Q: The target is a cyclase from Chloroflexota, possibly a single domain: MEAGTMAHQFVPHTVDDYDRWRAAYDDHLPTRQEYGLKELGVHRGADNSNDITIVFEAESLERVMAFAESSDLKEAMIAAGVQGMPDIWFTD

The starting nanobody, numbered sequentially like the target, is: QVQLQESGGGLVQAGGSLRLSCAASGSTDKVLGQGWYRQAPGKQRELLASITSFGLRAYADSVKDRFTISRDNAKNTVYLQINSLKPEDTAVYYCNSYYEDDDGDLERYWGQGTQVTVSS

Modelled complex:
Amino acid sequence: MEAGTMAHQFVPHTVDDYDRWRAAYDDHLPTRQEYGLKELGVHRGADNSNDITIVFEAESLERVMAFAESSDLKEAMIAAGVQGMPDIWFTD
Amino acid sequence: QVQLQESGGGLVQAGGSLRLSCAASGSTDKVLGQGWYRQAPGKQRELLASITSFGLRAYADSVKDRFTISRDNAKNTVYLQINSLKPEDTAVYYCNSYYEDDDGDLERYWGQGTQVTVSS
Repeated sequence: MEAGTMAHQFVPHTVDDYDRWRAAYDDHLPTRQEYGLKELGVHRGADNSNDITIVFEAESLERVMAFAESSDLKEAMIAAGVQGMPDIWFTD
Repeated sequence: QVQLQESGGGLVQAGGSLRLSCAASGSTDKVLGQGWYRQAPGKQRELLASITSFGLRAYADSVKDRFTISRDNAKNTVYLQINSLKPEDTAVYYCNSYYEDDDGDLERYWGQGTQVTVSS
């Protein structure tokens, strides 16, 4: 990734219980900061408030890949009660 | 050490499809996941899709509607289904496997690449 280019990623997923998800998500903040991810937004679906989309900004695609591939993320998704296996999208 | 062998590339007309394969051999017990990249002449290698050891998938927005990554753990093989191909998809396609080294840095094993050529 070229210097100065920020990467954005979109994490849409459905959760069992928003409050459980929110607590787990907030507890995961130190790990997200370690990987250089900045939250740009957490959006709840208008038709289903348990459909969550998180938007992150990261320093580089390498940092996005490191976070997406970490065992810390796997543990956080389990703790948060995320349903299924969501797909992530990313842009430069 | 992991060795990767890509296959499934070739010449295809616009609108066509290909299924790329990446077979892994060697010691894979430390591998955290796999990715597919491409590199067109004169351009930097770009990430298209990745899949983690627990099945989480990530896609570049530019290809998310047309490309699908999947993995067959029994065969140690990862696939990239590439549909609705366009001339601008012409590139060498590479797979990798990635792992975290002792220092916490992400390291990769790369395949040799497979050429995809899309004619208009």

A: All structures and effects described here are computed predictions, not measurements, and real binding may differ.

Q: How does predicted affinity change with Q to V at binder position 34?

A: It rises, making this the running best. Neither CDR1 side chain holds a target contact, so the effect may be indirect. Binder Y98 moves from target E69 to M65, and binder L106 meets target E62.

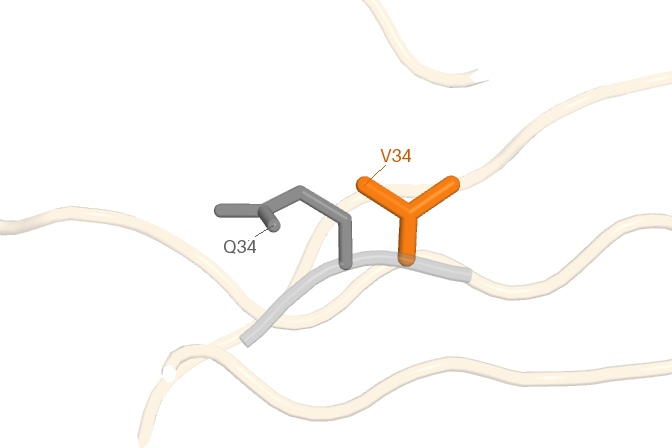
Q to V at position 34, old side chain gray and new orange, with no target residue (blue elsewhere) near enough to draw. Throughout, dashed lines are the polar contacts of just the one model drawn; some don't hold up in repeat predictions, and the text doesn't count them.

Q: With G to L at position 55 and Y to W at position 59, is binding tighter or looser?

A: Looser, by prediction. Binder W59 keeps the backbone hydrogen bonds to target I88 and F90, and position 55 still only grazes target M85. Neighbouring binder F54 loses target K74 and M85, a possible cause that neither mutation can be singled out for.

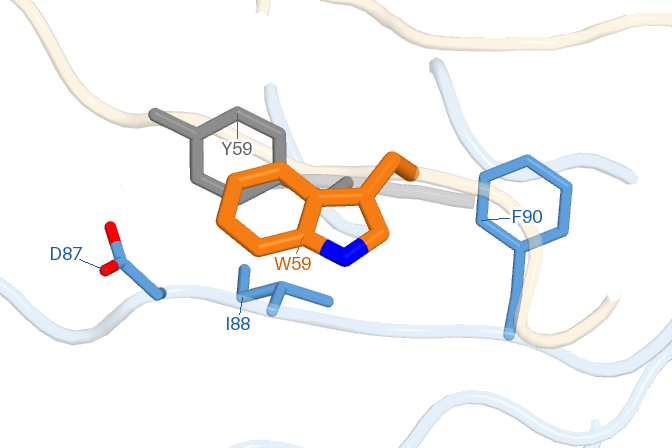
Y to W at position 59, beside target D87, I88 and F90.

Q: Would S to T at position 53 and L to V at position 56 help engagement?

A: No, predicted engagement seems unaffected. Binder position 53 loses its hydrogen bond to target E69, while the shorter valine trades target M85 and I88 for M65.

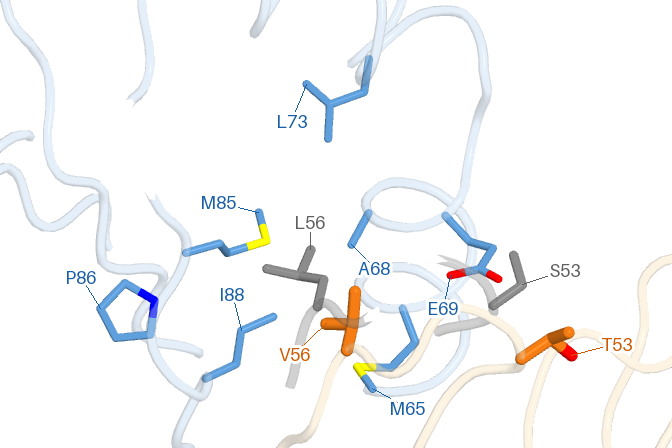
S to T at position 53 and L to V at position 56, near target M65, E69 and I88.

Q: What should G to M at position 33 and L to K at position 106 do to binding?

A: They are expected to weaken it. The methionine reaches target M65 and E69, but the lysine loses leucine's contact with target E62, and the nanobody shifts on the target.

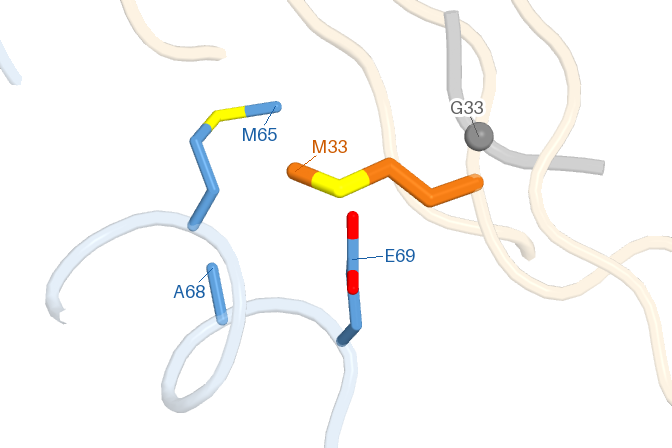
G to M at position 33, beside target M65, A68 and E69.

Q: What happens to affinity with T to V at position 52?

A: Predicted affinity falls. Both side chains rest against target E69, though binder F54 loses its contact there. Valine replaces a hydroxyl with a methyl, which may suit this acidic neighbour less well.

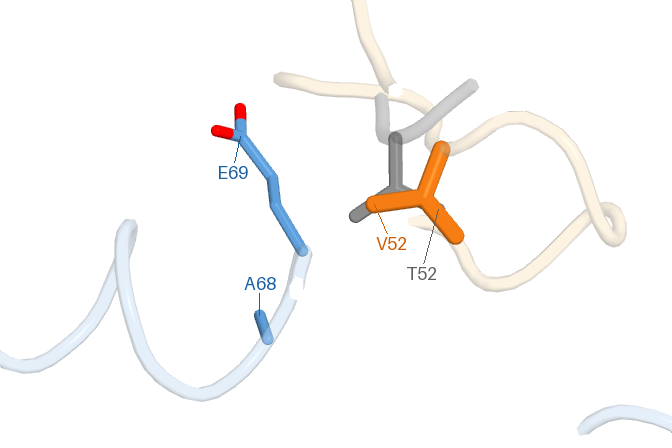
T to V at position 52, beside target A68 and E69.

Q: Do Y to R at position 98 and R to Q at position 108 tighten or loosen binding?

A: Neither; modelled binding is similar. Binder R98 keeps contact with target M65 and forms salt bridges to E62 and E69, while binder position 108 gives up its bridge to target E62. These CDR3 changes may offset each other.

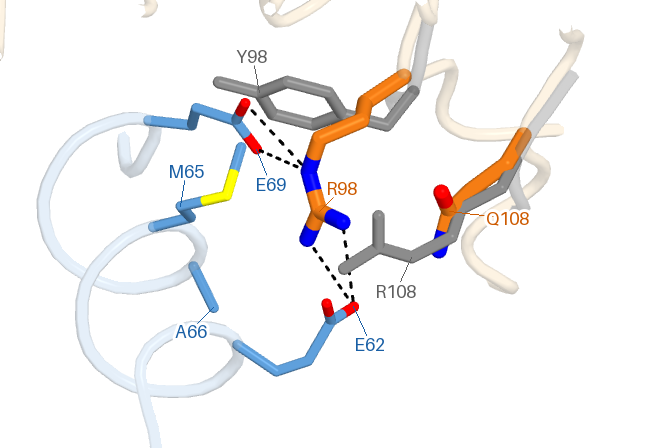
Y to R at position 98 and R to Q at position 108, near target E62, M65 and E69.

Q: Should L to I at position 56 and R to K at position 57 help?

A: No, the prediction hardly moves. Isoleucine leaves target M85 and I88 for the helix at M65, A68 and E69. Lysine keeps the backbone bond to target I88 but lacks arginine's salt bridge to D87, suggesting that bridge is dispensable.

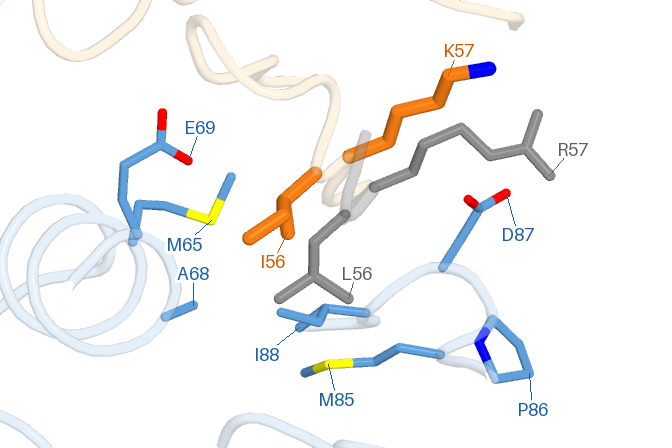
L to I at position 56 and R to K at position 57, near target M65, D87 and I88.

Q: What would you expect from G to N at position 33 and F to W at position 54?

A: Stronger predicted binding, and both join the running best. Where glycine had no lasting contact, binder N33 hydrogen-bonds to target E69 and the backbone of M65. Tryptophan keeps phenylalanine's contacts with target K74 and M85, adds L73 and M77, and hydrogen-bonds to the backbone of A68. Its larger ring and NH group seem well suited to this mostly hydrophobic patch, though either mutation could drive the gain.

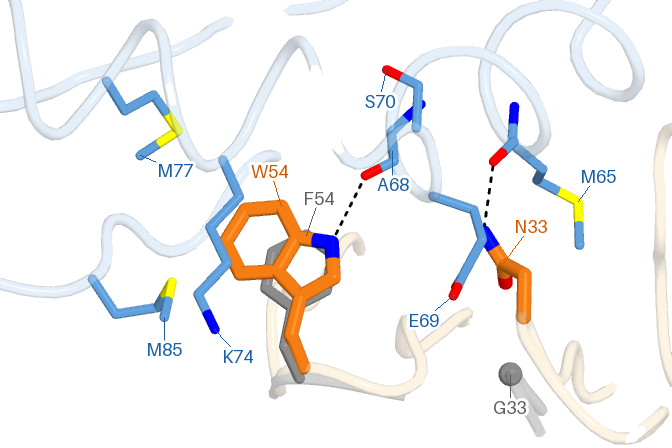
G to N at position 33 and F to W at position 54, near target M65, A68, K74 and M77.

Q: How does affinity respond to S to I at position 53 and R to G at position 57?

A: Predicted affinity falls sharply, with no reliable placement of the nanobody. The serine bonded to target E69, and the arginine to target D87 and I88. Isoleucine may crowd the site, or glycine may loosen the binder's strand.

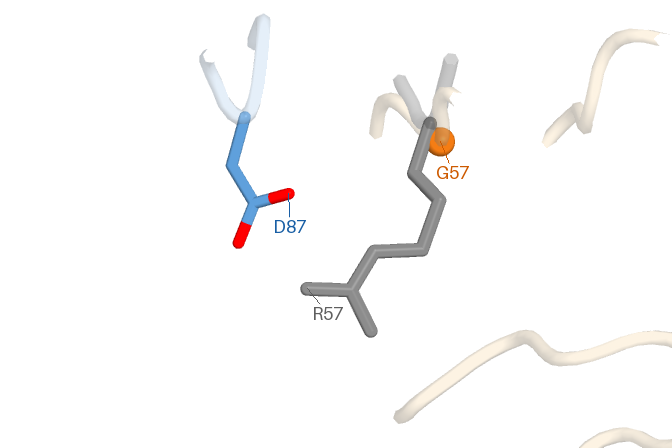
R to G at position 57, overlaid on the earlier pose beside target D87.

Q: Is binding tighter or looser with W to Q at position 54 and R to Y at position 57?

A: Far looser, by prediction, and the binding mode is uncertain. Losing tryptophan's packing against target L73, K74, M77 and M85 is a plausible cause, although the salt bridge to target D87 goes too.

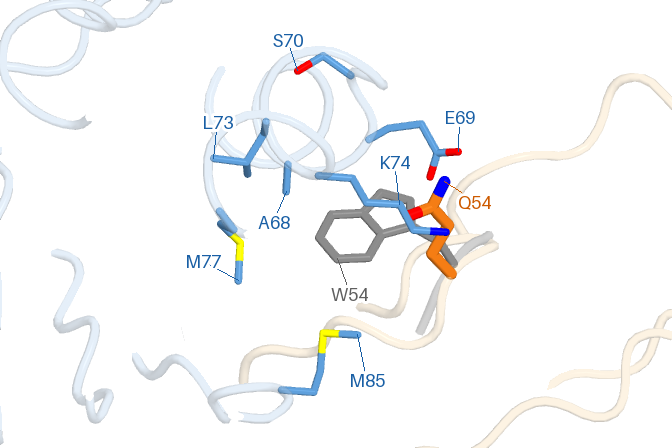
W to Q at position 54, overlaid on the earlier pose near target L73, K74, M77 and M85.

Q: Would L to A at position 32 improve engagement?

A: No, computed engagement stays level. Alanine touches target E69 just as leucine does, so the extra bulk appears unnecessary.

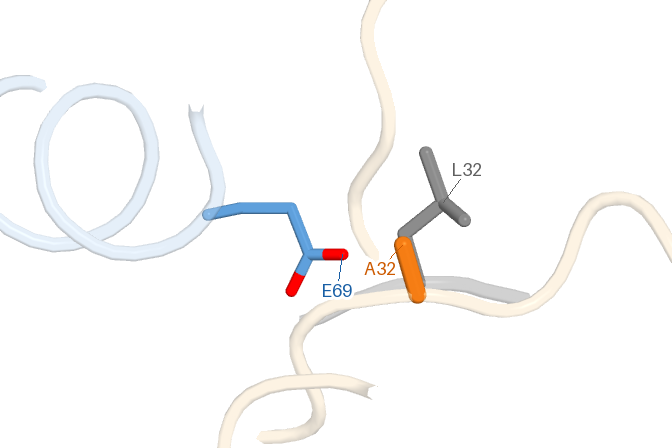
L to A at position 32, beside target E69.

Q: What might N to M at position 33 and Y to R at position 98 do?

A: They are predicted to weaken binding. Methionine still lies against target M65 and E69 but lacks asparagine's hydrogen bonds. Arginine exchanges tyrosine's packing on target E62, M65 and A66 for a salt bridge to E69, apparently too little compensation.

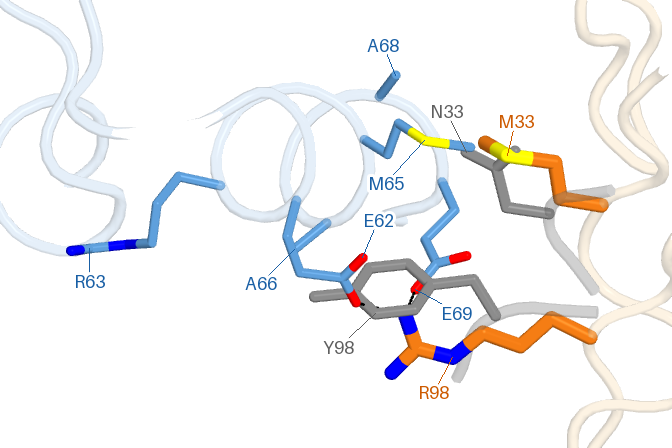
N to M at position 33 and Y to R at position 98, near target E62, M65 and E69.

Q: How does affinity change with V to F at position 34 and S to F at position 50?

A: Predicted affinity holds steady. Binder F34 makes no lasting contact, while F50 extends beyond target M65 to V64, A68 and F90. Binder N33 loses its hold on target M65, perhaps cancelling that gain.

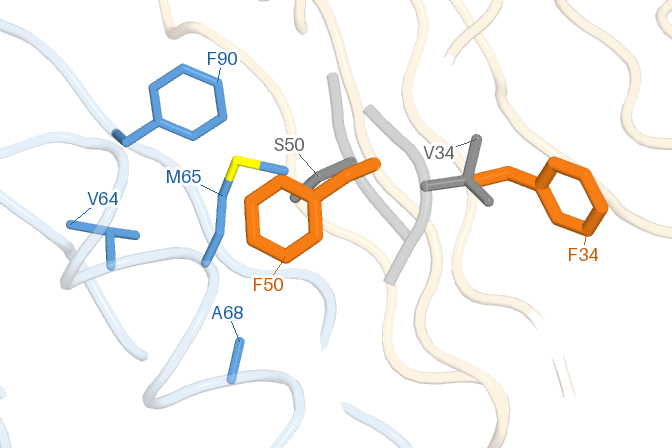
V to F at position 34 and S to F at position 50, with target V64, M65, A68 and F90.

Q: Does L to S at position 106 tighten or loosen binding?

A: Neither, in the prediction. Leucine only brushes target E62 in the running best, so serine has little to lose.

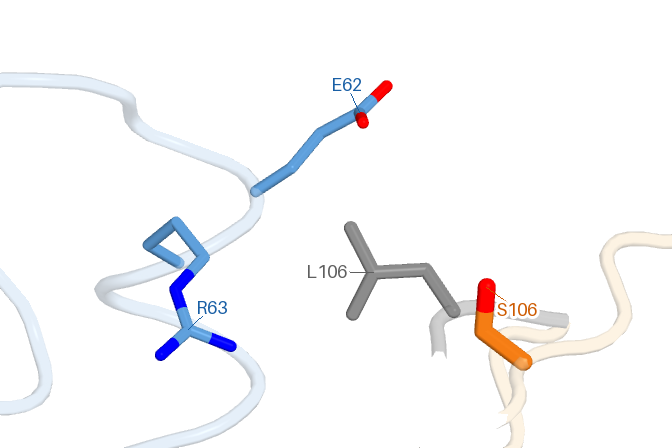
L to S at position 106, near target E62 and R63.

Q: Would W to M at position 54 help?

A: No, it is predicted to hinder binding greatly. Methionine keeps only target K74, losing L73, M77, M85 and the hydrogen bond to A68. This single mutation suggests that hydrophobicity alone cannot replace the broad ring.

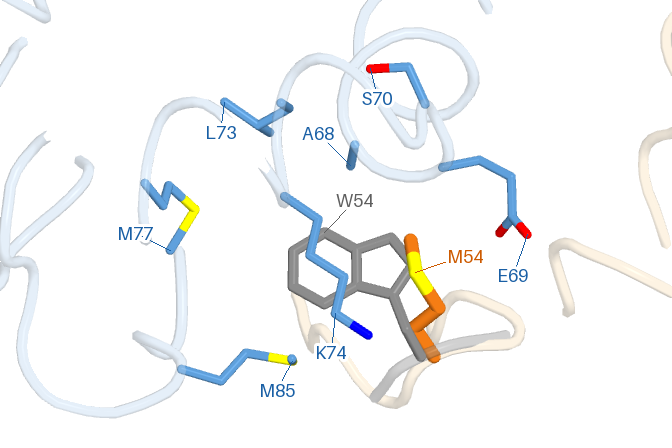
W to M at position 54, near target A68, L73, K74, M77 and M85.

Q: What should L to N at position 106 do to binding?

A: Probably nothing, according to the prediction. The glancing contact with target E62 disappears, and some packing on target M65 and E69 is lost elsewhere without evident cost.

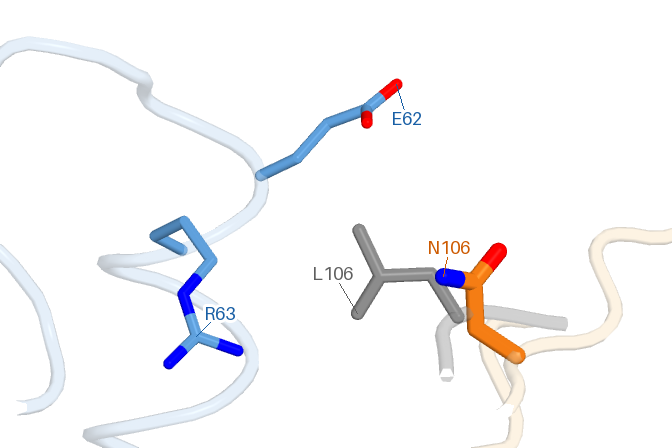
L to N at position 106, near target E62 and R63.

Q: What happens with S to A at position 53 and L to A at position 56?

A: Predicted affinity drops steeply, and no dependable complex emerges. The alanines remove a hydroxyl that bonded to target E69 and a side chain that covered target M85, P86 and I88. The tolerated threonine and valine pair may have retained enough polarity and bulk, though in an earlier design.

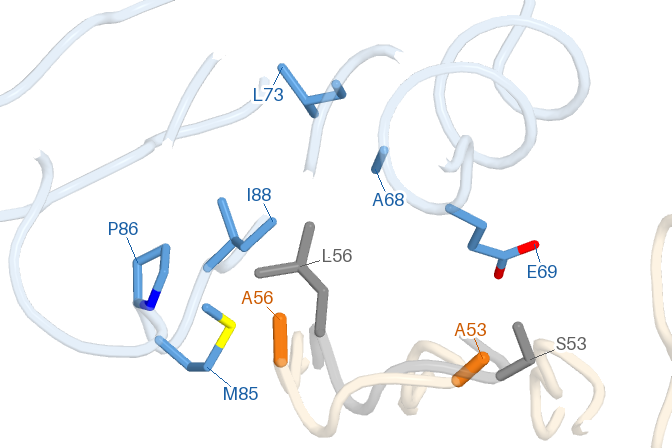
S to A at position 53 and L to A at position 56, near target E69, M85, P86 and I88.

Q: With D to I at position 29 and R to M at position 57, is binding tighter or looser?

A: Tighter, by prediction, and this becomes the running best. Position 29 has no stable contact either way, and methionine gives up the bonds to target D87 and I88, only skimming P86 and I88. Binder Y37 gains a hydrogen bond to target E62, but the contacts do not clearly explain the improvement.

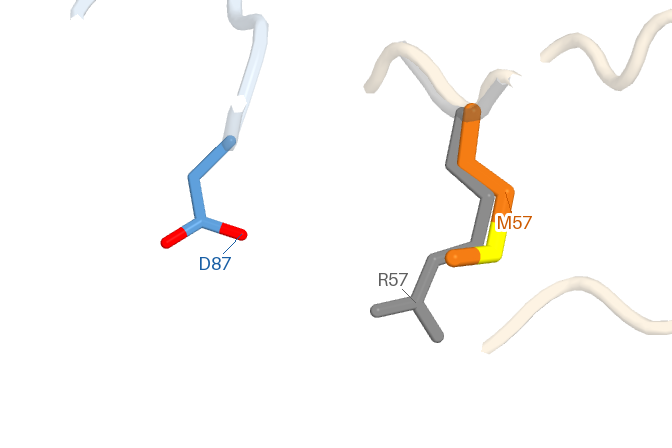
R to M at position 57, beside target D87.

Q: Would T to P at position 52 and S to Y at position 53 help engagement?

A: No, predicted binding is far weaker, with no trustworthy pose. Threonine sat against target A68 and E69, and serine bonded to the latter. Proline may distort CDR2, or tyrosine may be too large.

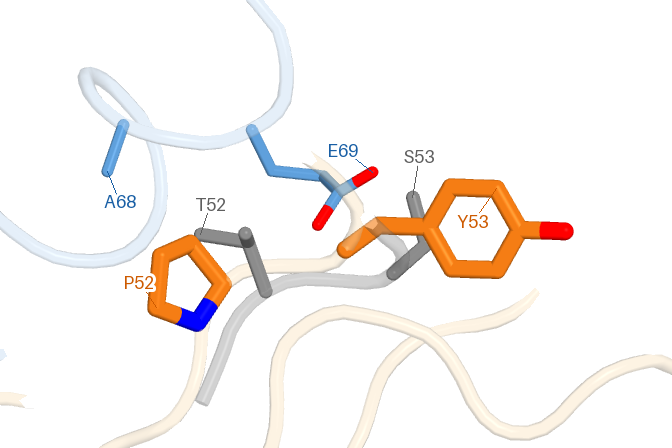
T to P at position 52 and S to Y at position 53, overlaid on the earlier pose beside target A68 and E69.

Q: Which design is best overall?

A: The one carrying I29, N33, V34, W54 and M57. It has a confidently modelled interface and is predicted to bind far better than the start: QVQLQESGGGLVQAGGSLRLSCAASGSTIKVLNVGWYRQAPGKQRELLASITSWGLMAYADSVKDRFTISRDNAKNTVYLQINSLKPEDTAVYYCNSYYEDDDGDLERYWGQGTQVTVSS

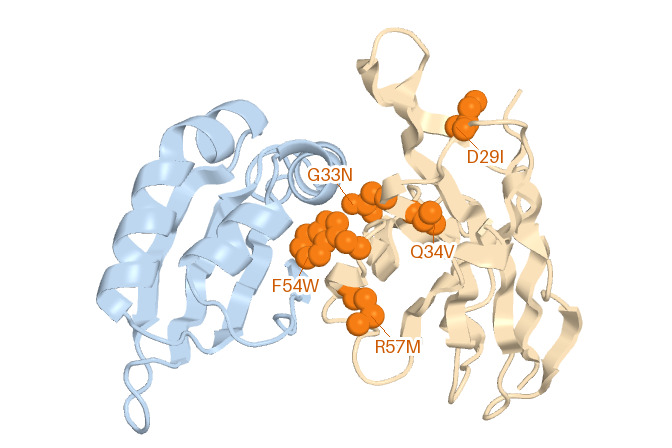
The final complex, target pale blue and binder pale orange, with mutated side chains as orange spheres.

Q: What does this target want from a binder?

A: The predictions favor a large aromatic at binder position 54, ideally tryptophan, against target L73, K74, M77 and M85. They favor small polar residues, binder N33, T52 and S53, along the target helix bearing M65 and E69. Binder L47, L56 and A58 supply hydrophobic packing around target I88 and F90, where binder Y59 and D61 pair backbone to backbone, and binder Y98 covers target M65.

Binder positions 32 and 106 tolerate smaller residues, and position 57 needs no salt bridge. The predictions argue against losing the ring at 54 or the hydroxyl at 52. Less certainly, since these mutations come in pairs, they disfavor methionine at 33, bulk at 53, and trimming both 53 and 56 to alanine.